Minibinder variants against a MoaF-like domain-containing protein

The site on this MoaF-like domain-containing protein is built mostly from beta strands, and it presents aliphatic and aromatic side chains mixed with hydroxyl groups and charges. A helical binder lying across such a surface has to cover its nonpolar parts while leaving each polar group either a partner or access to water. The binder here is a 78-residue minibinder with three helices. All structures and all changes in binding described below are computational predictions, and none has been checked by measurement.

Target sequence: MSKSFPYANRKFKLQMDNGLEVTNAYSGDGKTLNIEFLNGALKGTAMSVPFTWKAVTDKHFLISWQETDKSTVVHCDNFADKKSYAYYTMMDGSFFVMEGVIEEMA

Starting binder sequence: NNKRLSFMVMKERLILAKKYGKEIKGSLREFMKEVLDELLEDQLENISSEEDREYFRKNFNIIKEEMLEAAEEYEKEQ

Folding the sequences together gives this model.
């Protein structure tokens, strides 16, 4: 990778406006995202997926991955201001837009 | 919802042009299309199965079109 991901080797908790809580942990090489569901129907499950990213501003990052069920996810995350926007397209055709708070975990 | 995204996209367009020294071509919609197309192509390189790439492309395009509509609508409201 010719560019390094600034949030490699860091872990964040997300709390979305629909009540969903997850953690997003980025690998040290900046290529793999580990996601753990903290509540809801998927509570306690985790996945590890390759992701890609683009900086849109000095604060905002578009981050995208495919989940193990083949759903597509795109985030626009502002780590500095702790704001996250998430777009999900599920295999059954369901489409969700949600927003929330993203905070680094200690 | 579209207004939240449109606000973010307008601000990001101006900041991105300044930060990267890149002249923004045409509309805000066209700028976002370029960024999203690059994001898609980069992620497709991470997907080995042709079937999974087709799922990702189809589903990603739904998200892309939503974001592009928001960018276009925001610019009209200026």
């Amino acid at each position: 990778m010719s560019k390094s991901f600034p949030y490699a080797n860091r872990k964040f908790k997300l709390q979305m406006d629909n009540g969903l809580e997850v953690t997003n942990a980025y690998s040290g090489d900046g290529k793999t995202l580990n996601i753990e569901f903290l509540n809801g129907a998927l509570k306690g499950t985790a996945m590890s997926v390759p992701f890609t990213w683009k900086a849109v501003t000095d604060k905002h990052f578009l981050i995208s991955w495919q989940e193990t069920d083949k759903s597509t996810v795109v985030h626009c995350d502002n780590f500095a201001d702790k704001k996250s926007y998430a777009y999900y397209t599920m295999m059954d055709g369901s489409f969700f837009v949600m927003e929330g708070v993203i905070e680094e975990m200690a | 919802n579209n207004k939240r995204l449109s606000f973010m996209v307008m601000k990001e367009r101006l900041i991105l042009a300044k930060k990267y020294g890149k002249e923004i071509k045409g509309s805000l919609r066209e700028f976002m299309k370029e960024v999203l197309d690059e994001l898609l192509e980069d992620q497709l390189e991470n997907i080995s199965s042709e079937e999974d790439r087709e799922y990702f492309r189809k589903n990603f395009n739904i998200i892309k079109e939503e974001m592009l509509e928001a960018a276009e609508e925001y610019e009209k409201e200026q």

In the starting model, binder helix 1 lies against target H60, Y85 and Y87. Helix 2 follows the target from P50 to K54 and reaches V56 and L62, while helix 3 covers target Q66, T72, V74, T89 and F95. Each candidate is made from the baseline, meaning the best design so far, and is compared with it. The starting design is the first baseline.

The first candidate, Q43K in helix 2, is strongly disfavored by the calculation. Binder Q43 hydrogen bonds to the backbone of target P50 and T52 and rests against F51 and T52. With lysine, the binder has no reliable placement. A glutamine amide can both donate and accept hydrogen bonds, whereas lysine only donates and brings a charge, so it probably cannot serve this stretch of backbone in the same way.

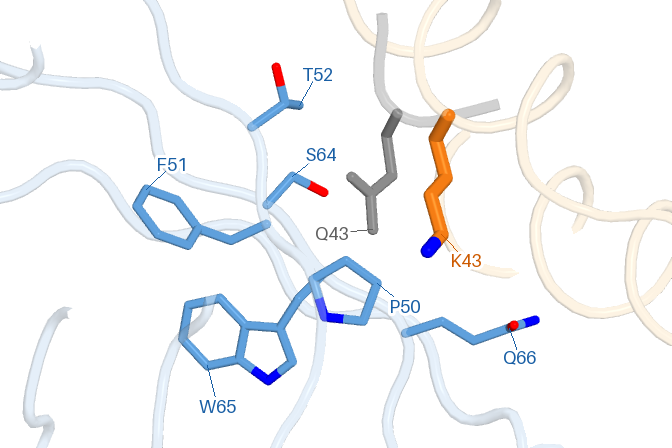
Q43K laid onto the baseline pose near target P50, F51 and T52, with the old side chain in gray, the new one in orange and target residues in blue. These views use one predicted model apiece and draw its polar contacts as dashes; only those that persist from model to model count as bonds in the text.

I15L/I62E is predicted to impair binding. Position 15 in helix 1 has no lasting target contact with either side chain. In helix 3, I62 lies against target T89 and F95, but glutamate only grazes T89. The binder shifts, and its N59 loses a backbone hydrogen bond to target T89. Loss of nonpolar cover over F95 is a plausible cause, although the substitutions are not tested separately.

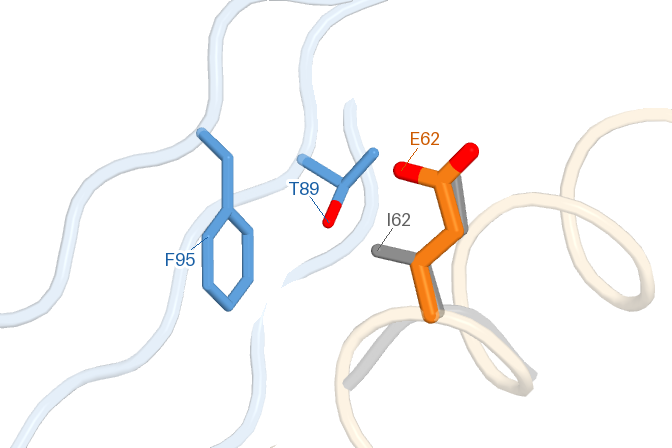
I62E beside target T89 and F95.

For L5Y/L39K, the prediction is a severe impairment of binding. In the baseline, L5 of helix 1 touches target Y87, and L39 of helix 2 nestles among target T52, W53, K54, L62 and S64. The candidate yields no trustworthy complex. Lysine at 39 would put a positive charge in a sheltered spot beside target K54, which seems costly, but the larger tyrosine at 5 may contribute too.

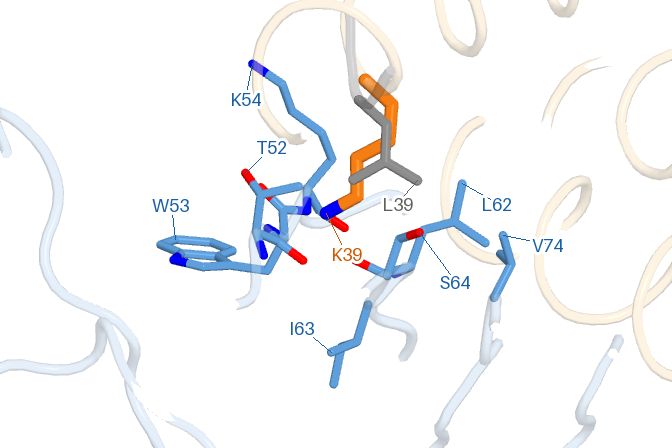
L39K overlaid on the baseline pose among target T52, W53, K54, L62 and S64.

Q43H is heavily disfavored by the calculation. As with lysine, the model cannot place the binder with confidence. Histidine can donate and accept hydrogen bonds, but its rigid ring holds those groups in a different geometry. Together, these replacements suggest that the backbone of target P50 and T52 suits the particular reach and shape of glutamine.

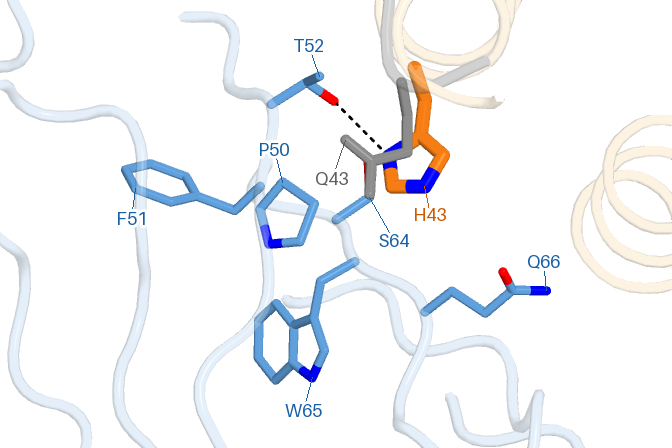
Q43H with target P50, F51, T52 and S64.

F56V/M67V, both in helix 3, is predicted to impair binding greatly. Binder F56 normally spreads over target W65, Q66 and T72, and M67 reaches target Y87. No dependable pose remains. Valine is shorter than either residue and less comfortable in a helix, so lost packing and a less stable helix are both possible, with neither position singled out.

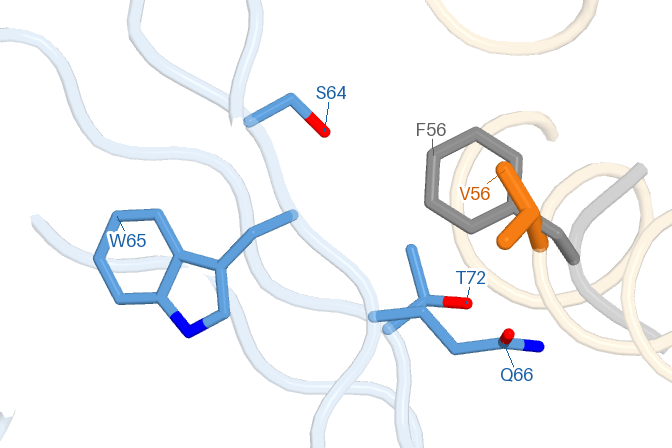
F56V placed on the baseline pose next to target W65, Q66 and T72.

The calculation strongly disfavors L39I/Y55K. The binder adopts a different pose: residue 39 leaves its seat around target T52, K54 and L62 for V74 and Y87, and residue 55 of helix 3 moves from target K70 and M91 to T57. Isoleucine's branching may fit the leucine site poorly, and lysine at 55 would face target K70 in the original arrangement. Either could unsettle that arrangement.

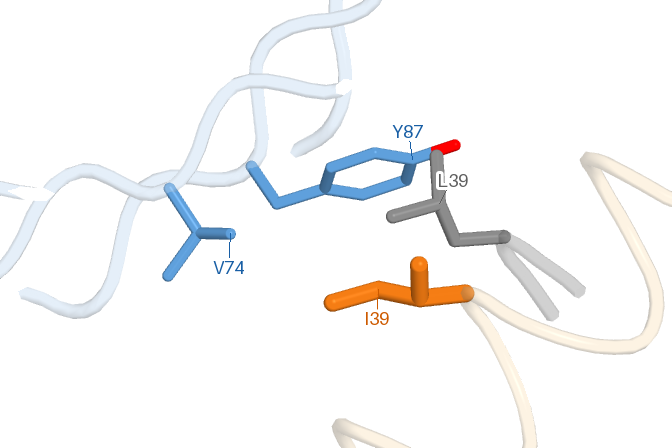
L39I near target V74 and Y87, with the earlier binder laid onto the new pose.

F60Y in helix 3 is predicted to impair binding by a wide margin. Binder F60 sits on target T72 and V74, and the tyrosine variant finds no convincing placement. The only addition is a hydroxyl group, which suggests that the ring tip has either no spare room or no hydrogen-bond partner to repay the loss of water.

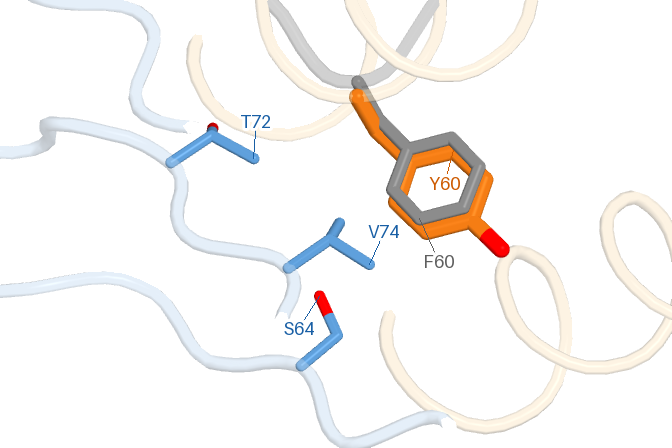
F60Y superimposed on the baseline pose by target S64, T72 and V74.

L5F/F60S is also strongly disfavored by the calculation. Its pose is too uncertain for new contacts to be read. Serine removes the ring that covers target T72 and V74, while phenylalanine adds bulk near target Y87. The result agrees with a need for a large nonpolar residue at binder position 60, though the change at 5 prevents a clean assignment.

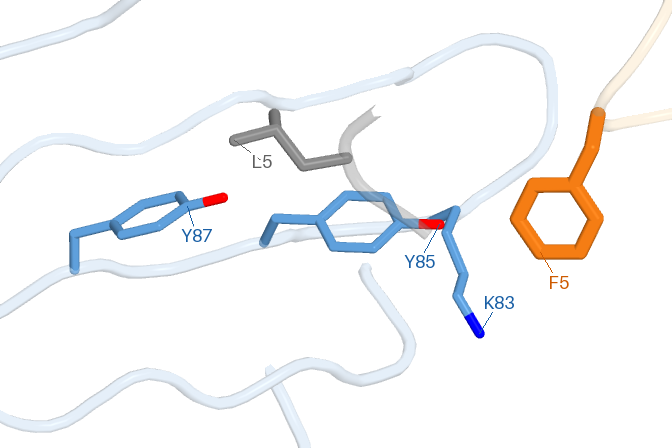
L5F set into the baseline pose alongside target K83, Y85 and Y87.

Y20E in helix 1 is predicted to improve binding greatly. Neither tyrosine nor glutamate holds a steady target contact at this position, so direct contacts do not explain the result. Elsewhere in the helix, binder N2 gains a hydrogen bond and packing with target Y87, and V9 meets target H60, while Q43 in helix 2 loses its packing on target F51. The effect may be indirect, through the seating of helix 1. Y20E is carried into the baseline.

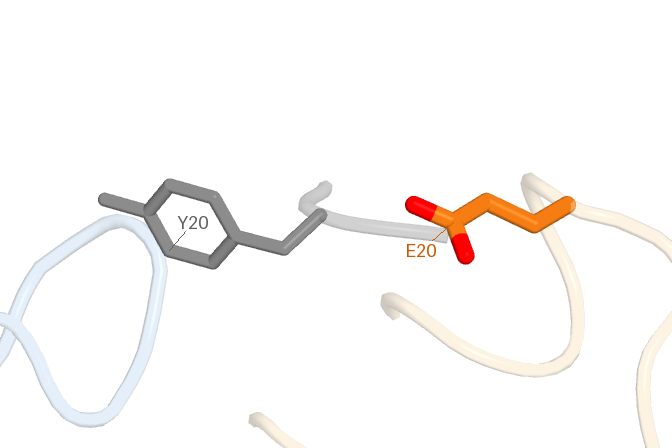
Y20E with the earlier binder laid onto the new pose and no target residue near enough to be drawn.

M8E/D42E is favored by the calculation. Binder M8 in helix 1 only brushes target H60 and Y85, whereas E8 hydrogen bonds to both, rests on Y85 and forms a salt bridge with target K83. In helix 2, E42 keeps the packing on target T52 and the salt bridge to K54 that aspartate makes, and neighboring Q43 gains a hydrogen bond to target T52. A carboxylate appears well matched to the donors and positive charge around position 8, but this candidate cannot divide the credit. Both substitutions join Y20E in the baseline.

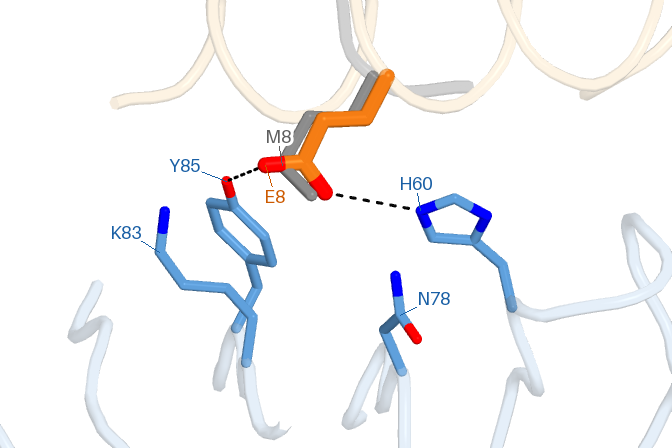
M8E among target H60, N78, K83 and Y85.

The charge reversal E42K is predicted to impair binding sharply. Lysine still touches target T52, but the salt bridge to target K54 is gone. In helix 1, binder E8 also loses its hydrogen bond to target H60, its salt bridge to K83 and its packing on Y85. The likeliest reading is that target K54 needs an acidic partner here, and that losing it disturbs the wider interface.

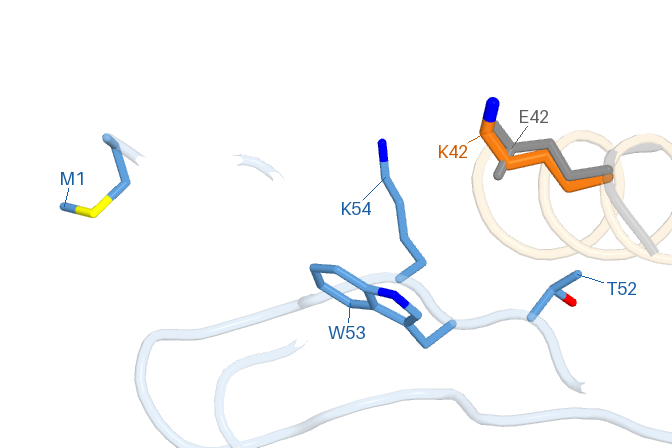
E42K next to target T52, W53 and K54.

The calculation disfavors E8W/F56T. Despite its size, tryptophan makes only glancing contact with target H60, K83 and Y85, in place of glutamate's polar network. Threonine at 56 trades packing on target Q66 and T72 for a hydrogen bond to Q66. Binder Q43 also gives up its bonds to target P50 and T52 and engages S64 and W65. The new interactions apparently do not repay those lost.

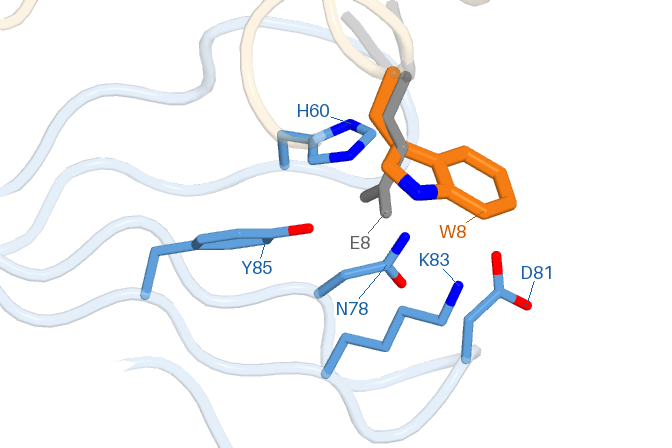
E8W with target H60, K83 and Y85 around it.

E8Q/F56Y is predicted to impair binding. Glutamine has about the length of glutamate without its charge, and it only skims target H60 and Y85, with no salt bridge to K83. Binder Y56 retains the packing on target Q66 and T72 and adds a hydrogen bond to S64, although binder I47 loses touch with target Q66. The contacts point toward the missing charge at 8, but a cost from tyrosine cannot be excluded.

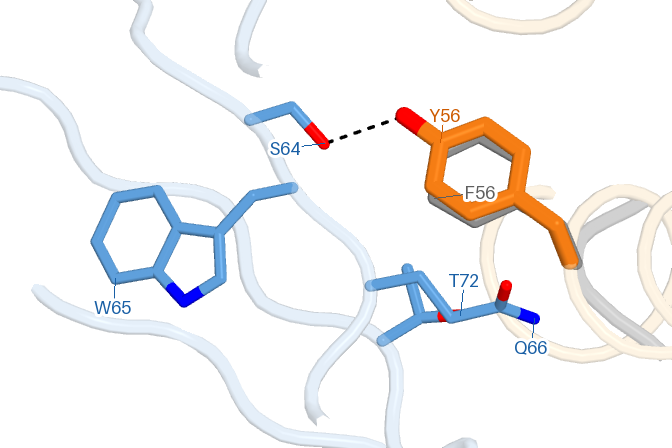
F56Y against target S64, Q66 and T72.

With E8D/I47H, binding is predicted to be greatly impaired. Aspartate keeps the charge but is one methylene shorter, and it retains just a faint contact with target H60. Histidine at loop position 47 lies on target Q66, as isoleucine does. Binder R4 loses its salt bridge to target E99, and binder E12 comes close to the like-charged target D58. Reach may therefore matter at position 8 as well as charge, with the share due to histidine unresolved.

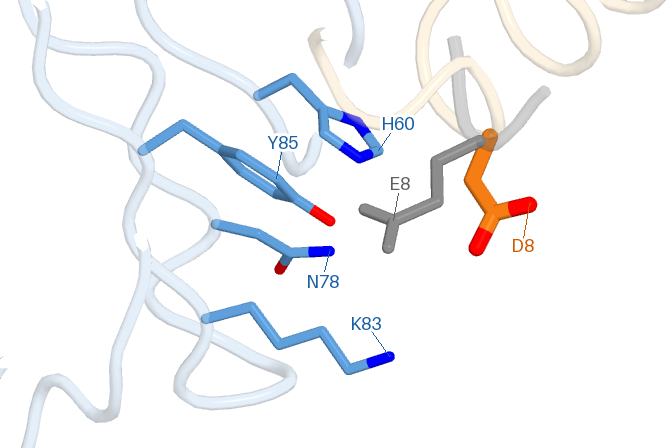
E8D in the vicinity of target H60, K83 and Y85.

N46I/N59S leaves predicted binding essentially unchanged. Isoleucine in helix 2 extends the contact at position 46 from target P50 to F51 and T52. Serine in helix 3 stays against target T72 and T89 but lacks the backbone hydrogen bond to T89. Other contacts rearrange in both directions, so gains and losses may cancel, or both positions may be tolerant. Neither substitution is kept.

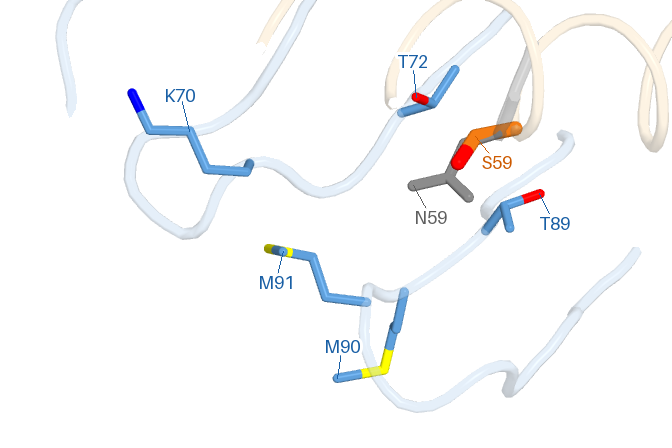
N59S near target T72, T89 and M91.

E8V/E38Q is strongly disfavored by the calculation. Valine has no polar side-chain group and hardly reaches target H60 and Y85. In helix 2, glutamine reduces the E38 salt bridge with target K54 to a marginal touch. Binder E12 also loses a salt bridge to target K59 and approaches D58. Each substitution removes the acidic partner of a target lysine, and both may contribute.

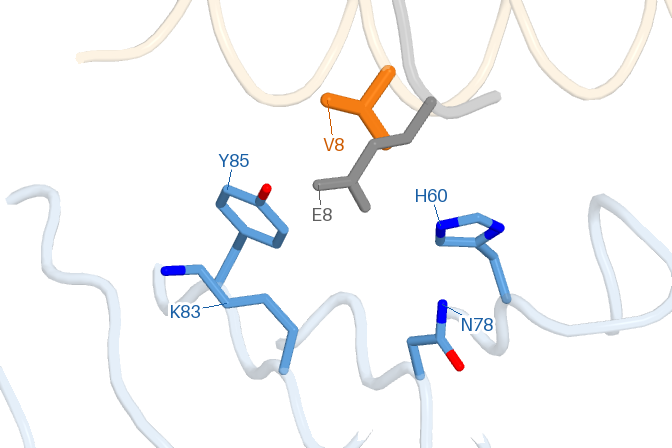
E8V facing target H60, K83 and Y85.

R4N in helix 1 is predicted to impair binding severely. Arginine lies along target Y85 and forms a salt bridge with E99, despite being close to the positive target K83. The shorter, neutral asparagine keeps no steady contact, and binder E8 loses its bonds to target H60 and K83. Arginine's length and charge seem to outweigh the nearby repulsion and may help hold this end of the helix in place.

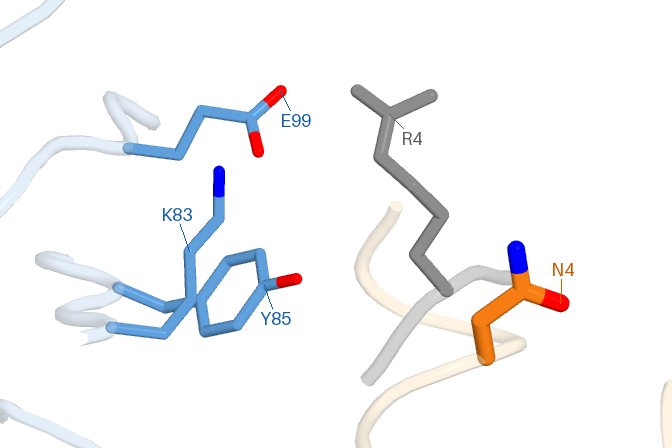
R4N beside target K83, Y85 and E99.

The calculation favors R13I in helix 1. Arginine makes only a passing contact with target T57, whereas isoleucine settles against target V56 and H60, where a compact nonpolar side chain plausibly fits better. Binder N2 gains packing on target F96 and V97 and a hydrogen bond to the V97 backbone. In exchange, binder L5 leaves target C76 and Y87, and E8 loses its hydrogen bond to target H60. The benefit may thus involve a reseating of the helix. R13I is kept.

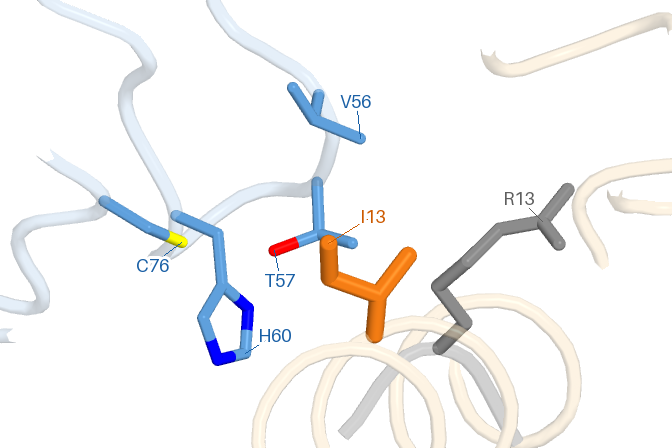
R13I near target V56, T57 and H60, with the earlier binder laid onto the new pose.

The best design of the series is M8E/R13I/Y20E/D42E. It is predicted to bind far better than the start, and its interface is modelled with confidence.

Final binder sequence: NNKRLSFEVMKEILILAKKEGKEIKGSLREFMKEVLDELLEEQLENISSEEDREYFRKNFNIIKEEMLEAAEEYEKEQ

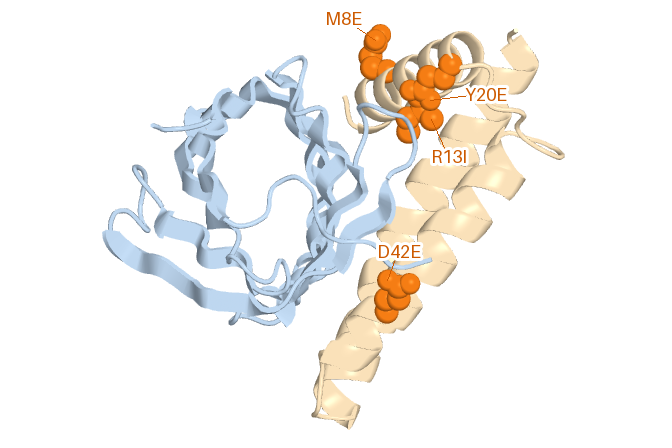
The whole final complex, with the target in pale blue, the binder in pale orange and the side chains that differ from the start as orange spheres.

Against this target, the predictions favor a closely fitted nonpolar center with polar partners around it. Binder L39 sits between target T52, K54 and L62, while binder F56 and F60 cover target Q66, T72 and V74, and binder I62 and I63 cover target T89 and F95. The clearest evidence is for phenylalanine at 60, where even an added hydroxyl is strongly disfavored. Positions 39, 56 and 62 are varied only in pairs, and the case for I63 rests on contacts alone. Beside this center, glutamine at 43 is preferred over lysine or histidine for meeting the target backbone at P50 and T52.

Around the rim, the predictions favor an acid at binder 42, and probably at 38, facing target K54. They also favor arginine at 4 over asparagine, and isoleucine at 13 against target V56 and H60. Glutamate is preferred to tyrosine at 20 for reasons the contacts leave open, and every candidate that replaces glutamate at 8 is disfavored, though always alongside another substitution. These helix 1 preferences are firmer than their explanations. In the final model, binder R4 has no steady contact, E8 only rests on target Y85, and E12 supplies the hydrogen bonds to target H60 and Y85, while binder E20 reaches the backbone of target D58 despite their like charges.

The changes to avoid, by these predictions, are positive charge next to target K54, small or polar replacements in the nonpolar center, and shortening or neutralizing the charged side chains at binder positions 4 and 8.